# Designing a minibinder against an archaeal PadR domain

The target is a protein from a Candidatus Bathyarchaeota archaeon that contains the N-terminal domain of a PadR transcription regulator.

Target sequence: MANPITYQHEQYAPENPKKIQGQIIRGLRYFLVLHILKLQPMHGYKIITVIRKNFGIYLGPSSIYPLLRDLERWNYLESEWRTEDFHPKRVFKLTTQGQNLLRFIENSVGHMITGLRINGKTNQD

The site is largely helical, combining the stretch from K19 to F31 with W74, Y76 and the stretch from Q97 to G120. The binder has 72 residues in four helices.

Starting binder: DLFEEMEEKMERIFATTTDPSERLRKMRELIKEYKDKFSELELIAFFVDFFIRLIRKMEKSGEDVNAFLANN

Predicted structure:
């Protein structure tokens, strides 16, 4: 079967120059944000810090806030302003639809991750 | 090429399989086929990206995404 789209080459507008690779990288970032917000609601800076601390991945404000905006626009997140110590912060949390999406992804991927870890990494030590 | 091959197989699973448990089983078999060709992170990212695109496509076509997510 011929490949109508190759992941090595750009086939789209310059603002999205490597759409296939960009989609894969974007998928990872969406998952990290959804996964972290399962723990508790967080403001954007906390999300950046928690992802960096737990995964060693730095997603700065220029990366994180577009992701949060997308997820909120799609109704997987919602946000509210909360005042802590007289400083308003925009706190993000999963919606019911966001929780369902995360559960669907985790359920689907969890079976695959278990198989990969047994075959590729941890010896149960 | 390998990503496109894997994507076509995923699309076929969703086109031909309606039972959520059977769908998960087939996806697990698919990842076993490709586990030596991609890193764990690449596979996770691929499936997450595929699912997000699927959900957005369902929204654009007017399908009931909430029902799909609740049943899967």

All structures and binding effects here are predicted by computer, not measured at the bench. Each candidate edits the parent, the best design so far, and is carried forward only if it improves on it. Edits always name binder residues.

## The rim of the interface

The first candidate is I31L+K35Y+R53K. In the parent, I31 touches target M112 and L116, K35 touches L116, and R53 touches Q23. The variant is predicted to bind worse. The pose shifts, both contacts with target L116 disappear, and K53 sits near target R26. Lost packing and repulsion between positive charges may both contribute.

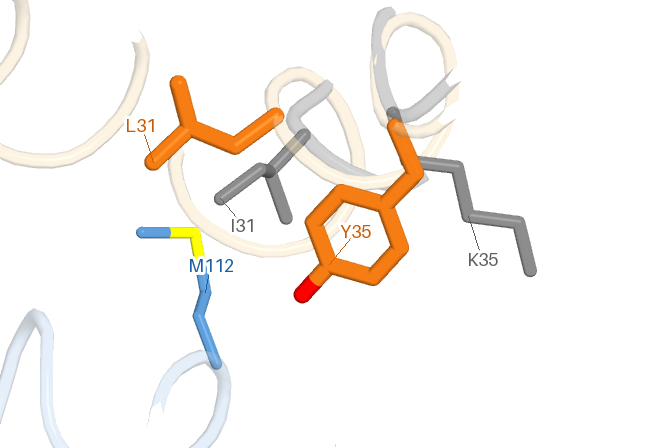
I31L and K35Y near target M112, with the parent overlaid on the new pose; old side chains are gray, new ones orange and target residues blue. Each close-up shows one of several predicted models, with close polar atoms joined by dashes; the text goes by what most predictions agree on, which may be fewer bonds.

In F3Y+R28P+L69F, the outgoing F3 contacts target I24, R28 contacts H111, and L69 contacts N100, L101 and F104, with a backbone hydrogen bond to R103. The modelled complex is less tight than the parent's. The binder moves, P28 only grazes target M112, and F69 loses N100 and R103. Proline may also strain helix 2.

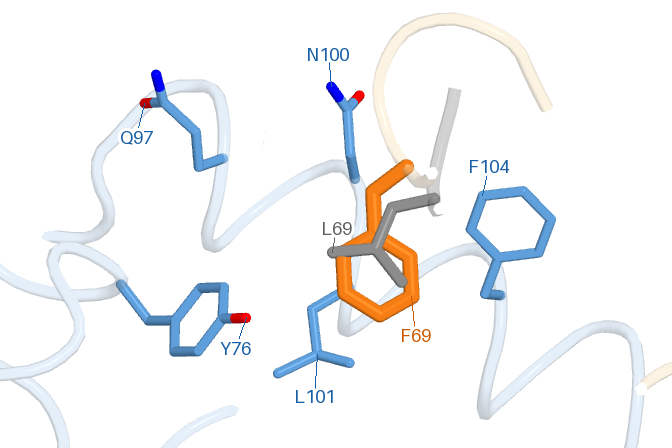
L69F beside target N100, L101 and F104.

E4R+L24I+K35N replaces residues that brush target I20, rest on S108 and rest on L116, respectively. Predicted association is on par with the parent's. R4 has no lasting partner, I24 of the binder meets target H111, and N35 keeps L116. Trading one contact for another may explain the tie.

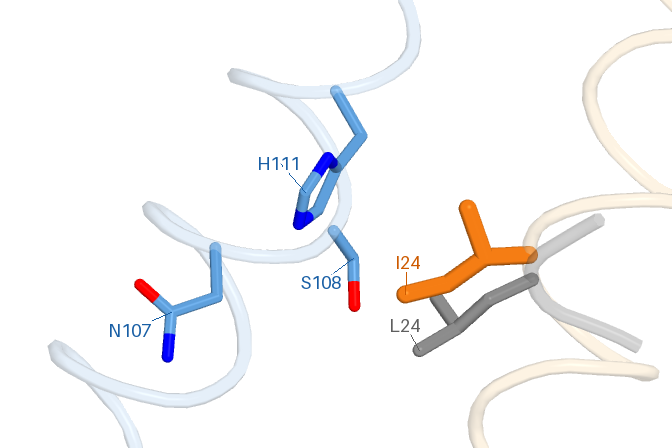
L24I near target N107, S108 and H111.

## Helix 3 and its neighbors

R28L+A45P+V65L alters the contact of R28 with target H111, that of A45 with target I24 and L28, and the faint one of V65 with Q97. This variant is expected to bind worse. No reliable pose emerges, so contacts cannot explain it, though proline could disrupt helix 3.

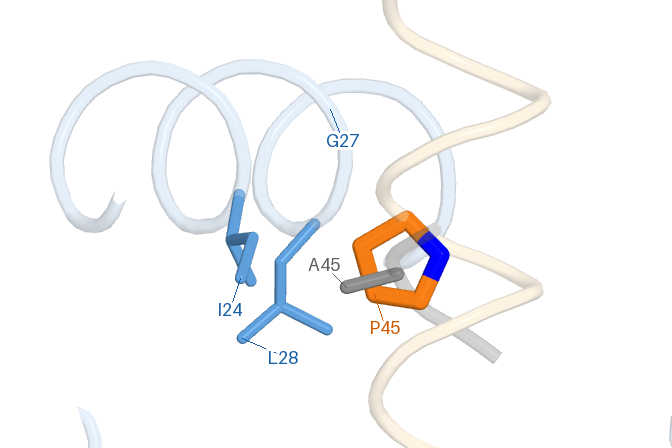
A45P with target I24, G27 and L28.

Next comes F47Y+F51L+R56P. The parent's F47 lies on target M112, F51 on F104 and S108, and R56 on W74. The complex is computed to be about as tight as before. In a shifted pose, Y47 covers target S108, V109 and M112, L51 covers F104 and I105, and P56 retains W74. Nonpolar coverage seems rearranged but preserved.

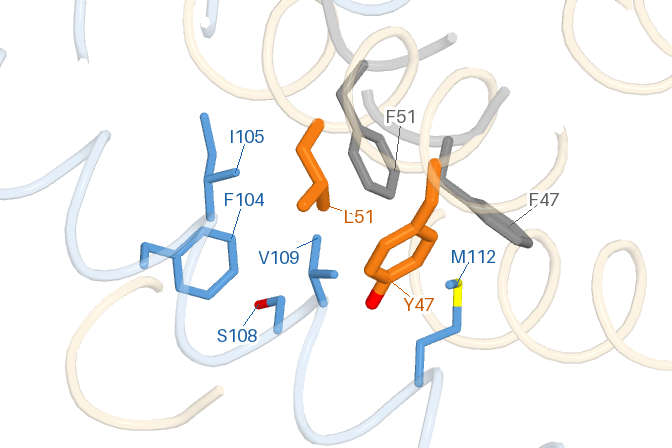
F51L and F47Y against target F104, I105, S108, V109 and M112.

F3L+E4K+F68K changes F3, which touches target I24, E4, which skims I20, and F68, which touches F104. Association is predicted to be less favorable. The binder docks differently, with L3 on target L116 and R117 and neither new lysine steadily engaged. Losing the aromatic partner of F104 may contribute.

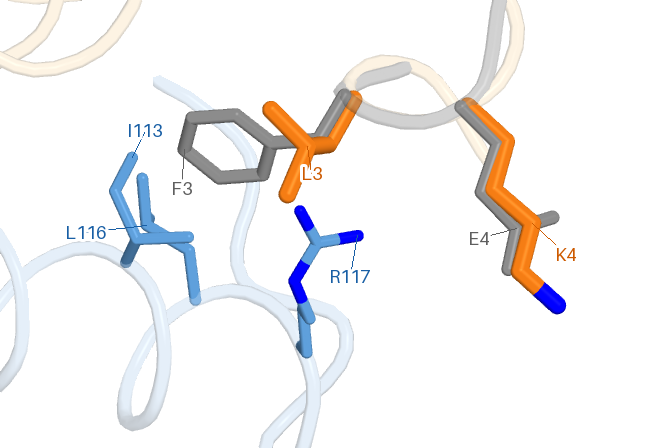
F3L and E4K near target I113, L116 and R117, with the parent overlaid on the new pose.

In D1G+E42Q+V48I, neither D1 nor E42 has a stable partner beforehand, while V48 sits against target G27, F31 and I105. The variant is predicted to bind far better and becomes the parent. Q42 now packs against target I20 and I24, and I48 against F31, I105 and V109. Isoleucine's extra carbon may fill this greasy patch better, and neutral glutamine may lie more easily on nonpolar residues than glutamate. Neither edit is tested alone.

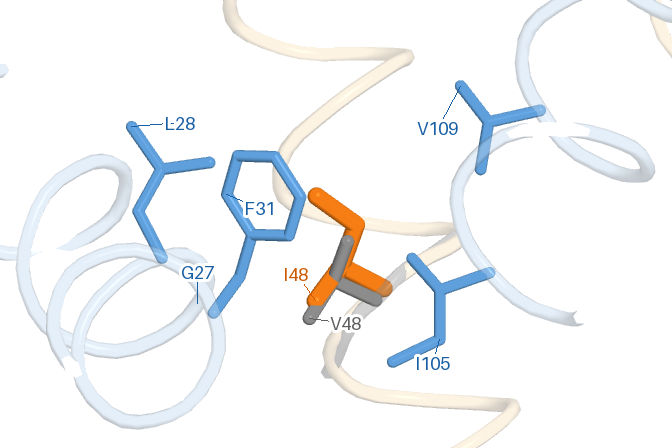
V48I among target G27, L28, F31, I105 and V109.

M27L+E40A+L41E edits M27, on target M112, E40, in a salt bridge with R117, and L41, now on target I24. The modelled complex is less tight than the new parent's. The pose slides: L27 keeps target M112, but A40 merely brushes L116 and E41 disengages. Giving up both a charge pair and a hydrophobic contact is the likely cost.

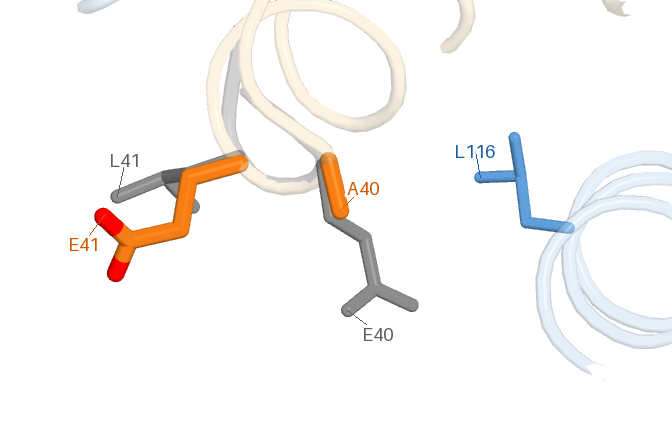
E40A and L41E with target L116, the parent overlaid on the new pose.

Q42F+A45V+I48S replaces Q42, on target I20 and I24, A45, on target I24, G27 and L28, and I48, on F31, I105 and V109. Predicted association is strongly disfavored. As the binder shifts, F42 loses target I20, V45 loses G27, and S48 hardly reaches the surface. Small, polar serine probably leaves the hydrophobic patch unfilled.

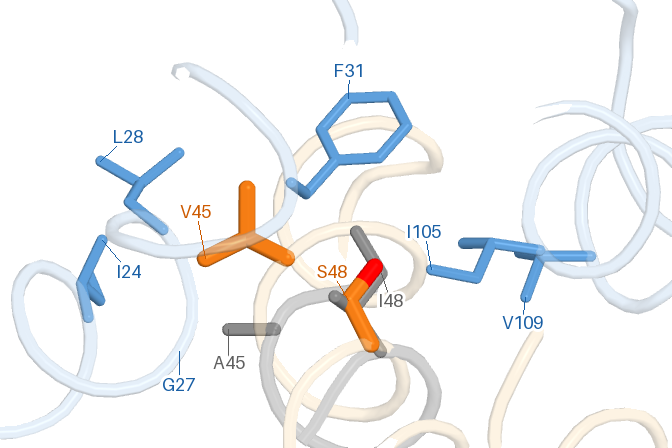
I48S and A45V facing target I24, G27, L28, F31, I105 and V109.

## Contacts around the central helix

For F3L+L24F+V65L, the parent's L24 rests on target H111, while F3 and V65 graze Q23 and Y76. The variant is expected to bind about as well. Its pose is different, however: F24 meets target Q21, I25, G56 and I57, L3 meets R117, and L65 meets L39. The tie therefore says little about how these side chains suit the original site.

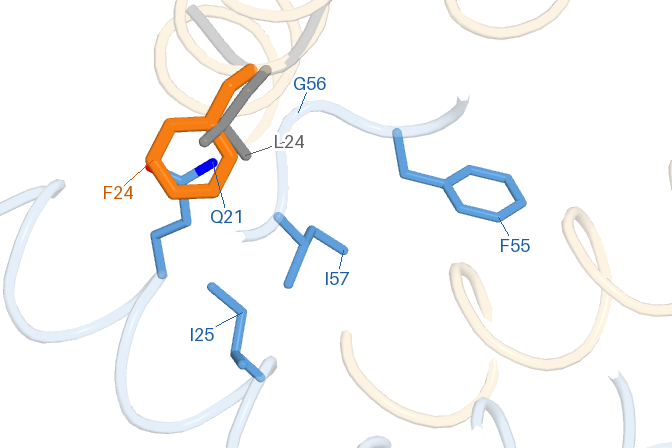
L24F beside target Q21, I25, G56 and I57, with the parent overlaid on the new pose.

E40D+L41I+A70E changes the partners of target R117 and I24, plus A70, which has none. The complex is predicted to be much less tight. None of the new side chains holds a contact. Aspartate is one carbon shorter than glutamate, so the salt bridge may need reach as well as charge.

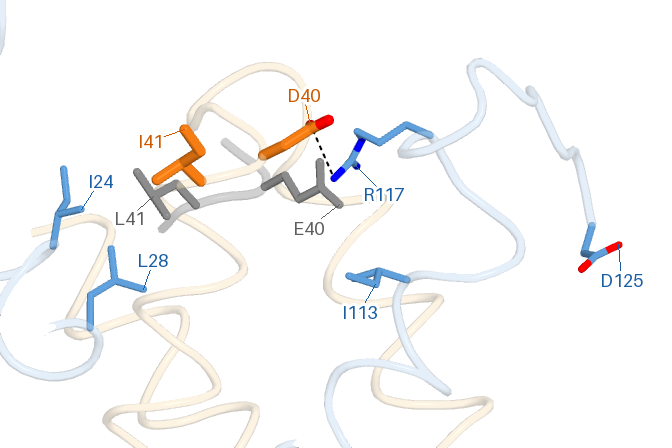
E40D and L41I near target I24, L28, I113 and R117.

In R28L+A45K+F47I, the original R28 hydrogen-bonds to the backbone of target H111, both R28 and F47 touch M112, and A45 faces target I24, G27 and L28. Computed association is far less favorable. There is no dependable pose to inspect, but a long, charged lysine plausibly fits poorly in alanine's nonpolar niche.

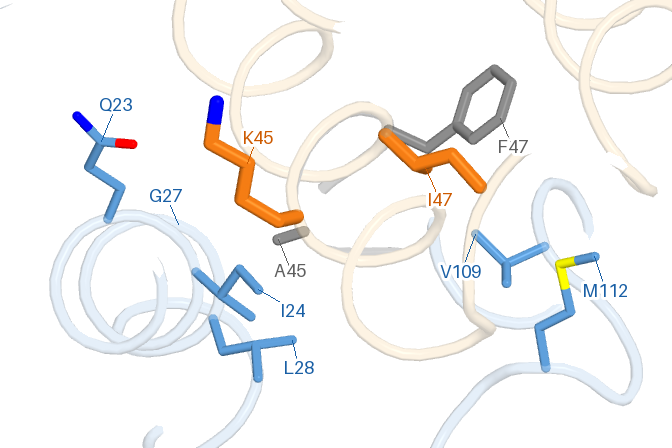
A45K and F47I with target I24, G27, L28, V109 and M112.

L24V+E40Q+I52M replaces L24, on target H111, E40, paired with R117, and I52, on Y30 and I105. The variant is predicted to bind far worse. V24 keeps target H111, M52 exchanges I105 for L101, and Q40 settles on L116. Glutamine has the length but lacks the charge, again suggesting that the salt bridge matters.

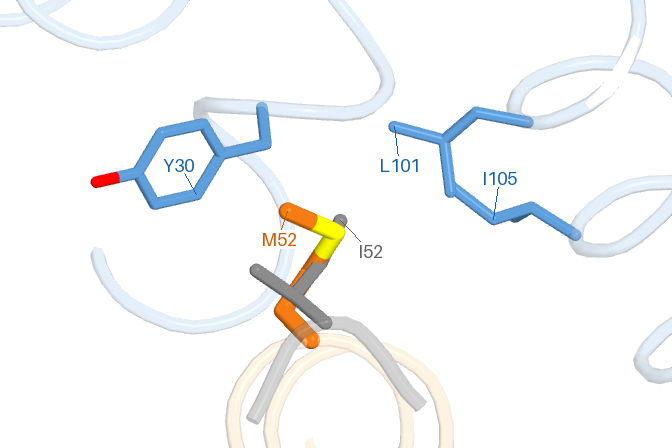
I52M near target Y30, L101 and I105.

R28K+A45Y+F47L revisits R28, on target H111 and M112, A45, opposite G27 and its neighbors, and F47, on M112. The modelled complex is much weaker, and its pose is uncertain. Every replacement of A45 has come in a losing candidate, which hints at little room there, although other edits always accompany it.

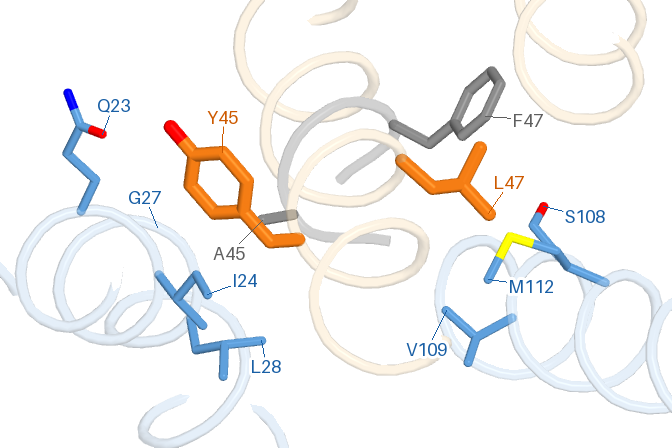
A45Y and F47L with target I24, G27, L28, V109 and M112.

## The target helix carrying F104 and H111

In F3Y+R56P+L69A, the parent's F3 skims target Q23, R56 touches W74, and L69 spans N100, L101 and F104. Predicted association is heavily disfavored. The pose shifts, with Y3 on target Q23, P56 on W74 and Y76, and A69 holding only F104. R56P appeared earlier in a tie, so suspicion falls more on the lost leucine packing, though F3Y could contribute.

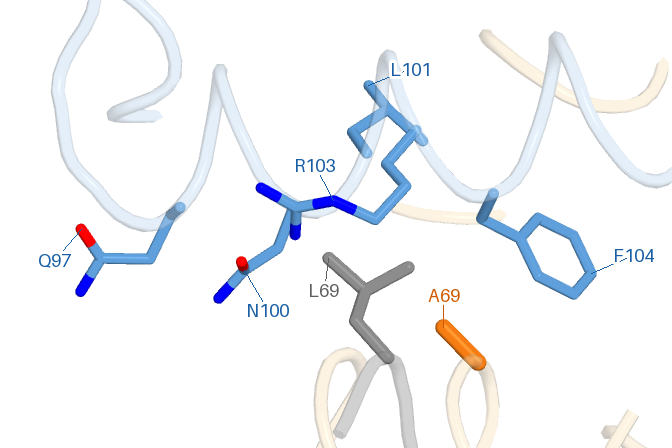
L69A facing target N100, L101 and F104.

L24E+N66S+L69R edits L24, on target H111, N66, on Q97, and L69, on N100, L101 and F104. The variant is expected to bind far worse. No trustworthy pose is found, but turning two packing leucines into charged residues is a plausible cause.

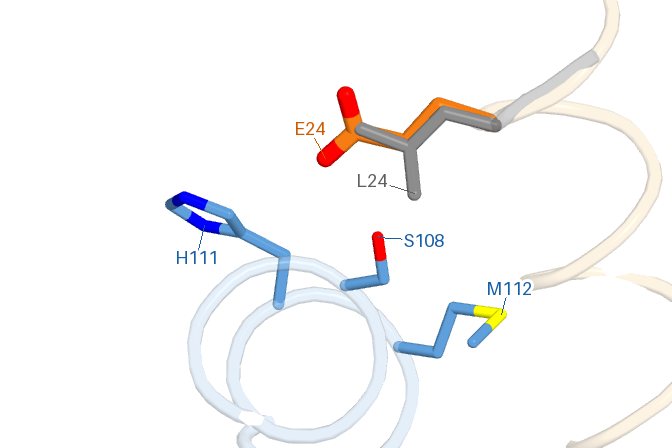
L24E near target S108, H111 and M112, with the variant laid onto the parent's pose.

L24M+L41I+A70F changes the leucines touching target H111 and I24, along with the unengaged A70. The complex is computed to be far less tight. Its pose is unresolved, so contacts offer no explanation. L41I has now appeared in two large losses, neither of which isolates it.

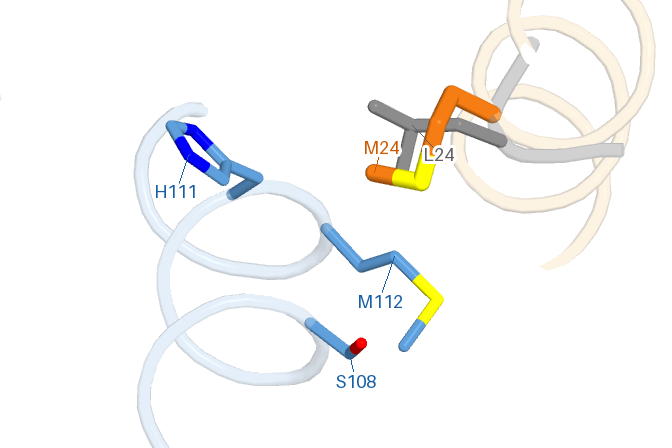
L24M near target S108, H111 and M112, with the variant laid onto the parent's pose.

In R28E+F51L+S61N, R28 starts out bonded to the backbone of target H111 and touching M112, F51 lies on F104, S108 and M112, and S61 is free. Predicted association is strongly favored, and this candidate becomes the parent. E28 hydrogen-bonds to target H111 and packs against it and M112, L51 fits against F104, I105 and S108, and N61 stays free. Glutamate may complement histidine better than arginine does, and leucine may nestle more closely. F51L earlier came in a tie, so the credit remains unassigned.

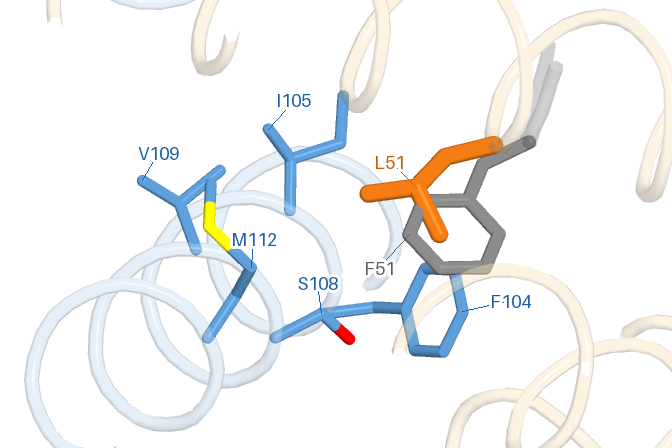
F51L against target F104, I105, S108, V109 and M112.

## What the target asks of a binder

The best design carries D1G+R28E+E42Q+V48I+F51L+S61N. It is predicted to bind far better than the starting binder, with a confidently modelled interface.

Final binder: GLFEEMEEKMERIFATTTDPSERLRKMEELIKEYKDKFSELQLIAFFIDFLIRLIRKMEKNGEDVNAFLANN

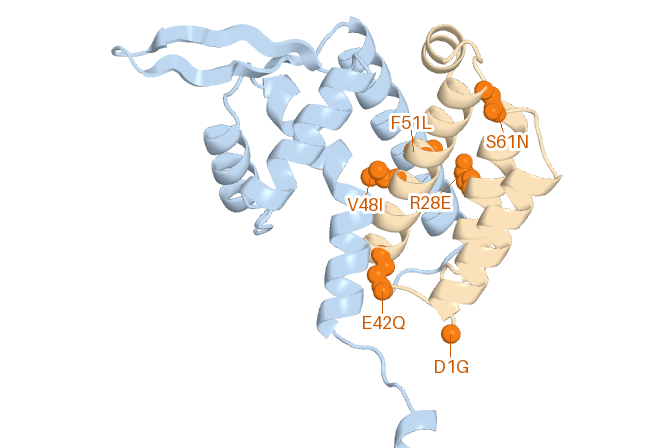
The final complex, with the target pale blue, the binder pale orange and side chains that differ from the start as orange spheres.

The predictions favor a hydrophobic face on binder helix 3: I48 against target F31, I105 and V109, L51 against F104 and I105, and an aromatic residue at binder position 47 over M112. Small A45, with L41 and neutral Q42, suits the surface around target I24. Binder F68 and L69 add nonpolar cover for target F104. At the rim, the favored design uses glutamates, E40 for target R117 and E28 for H111.

The predictions discourage enlarging binder A45, making position 48 small and polar, shortening or neutralizing E40, replacing L41 or L69, putting proline at 28 or 45, and introducing charge at 24 or 68. Because the edits come in groups, each preference is an inference.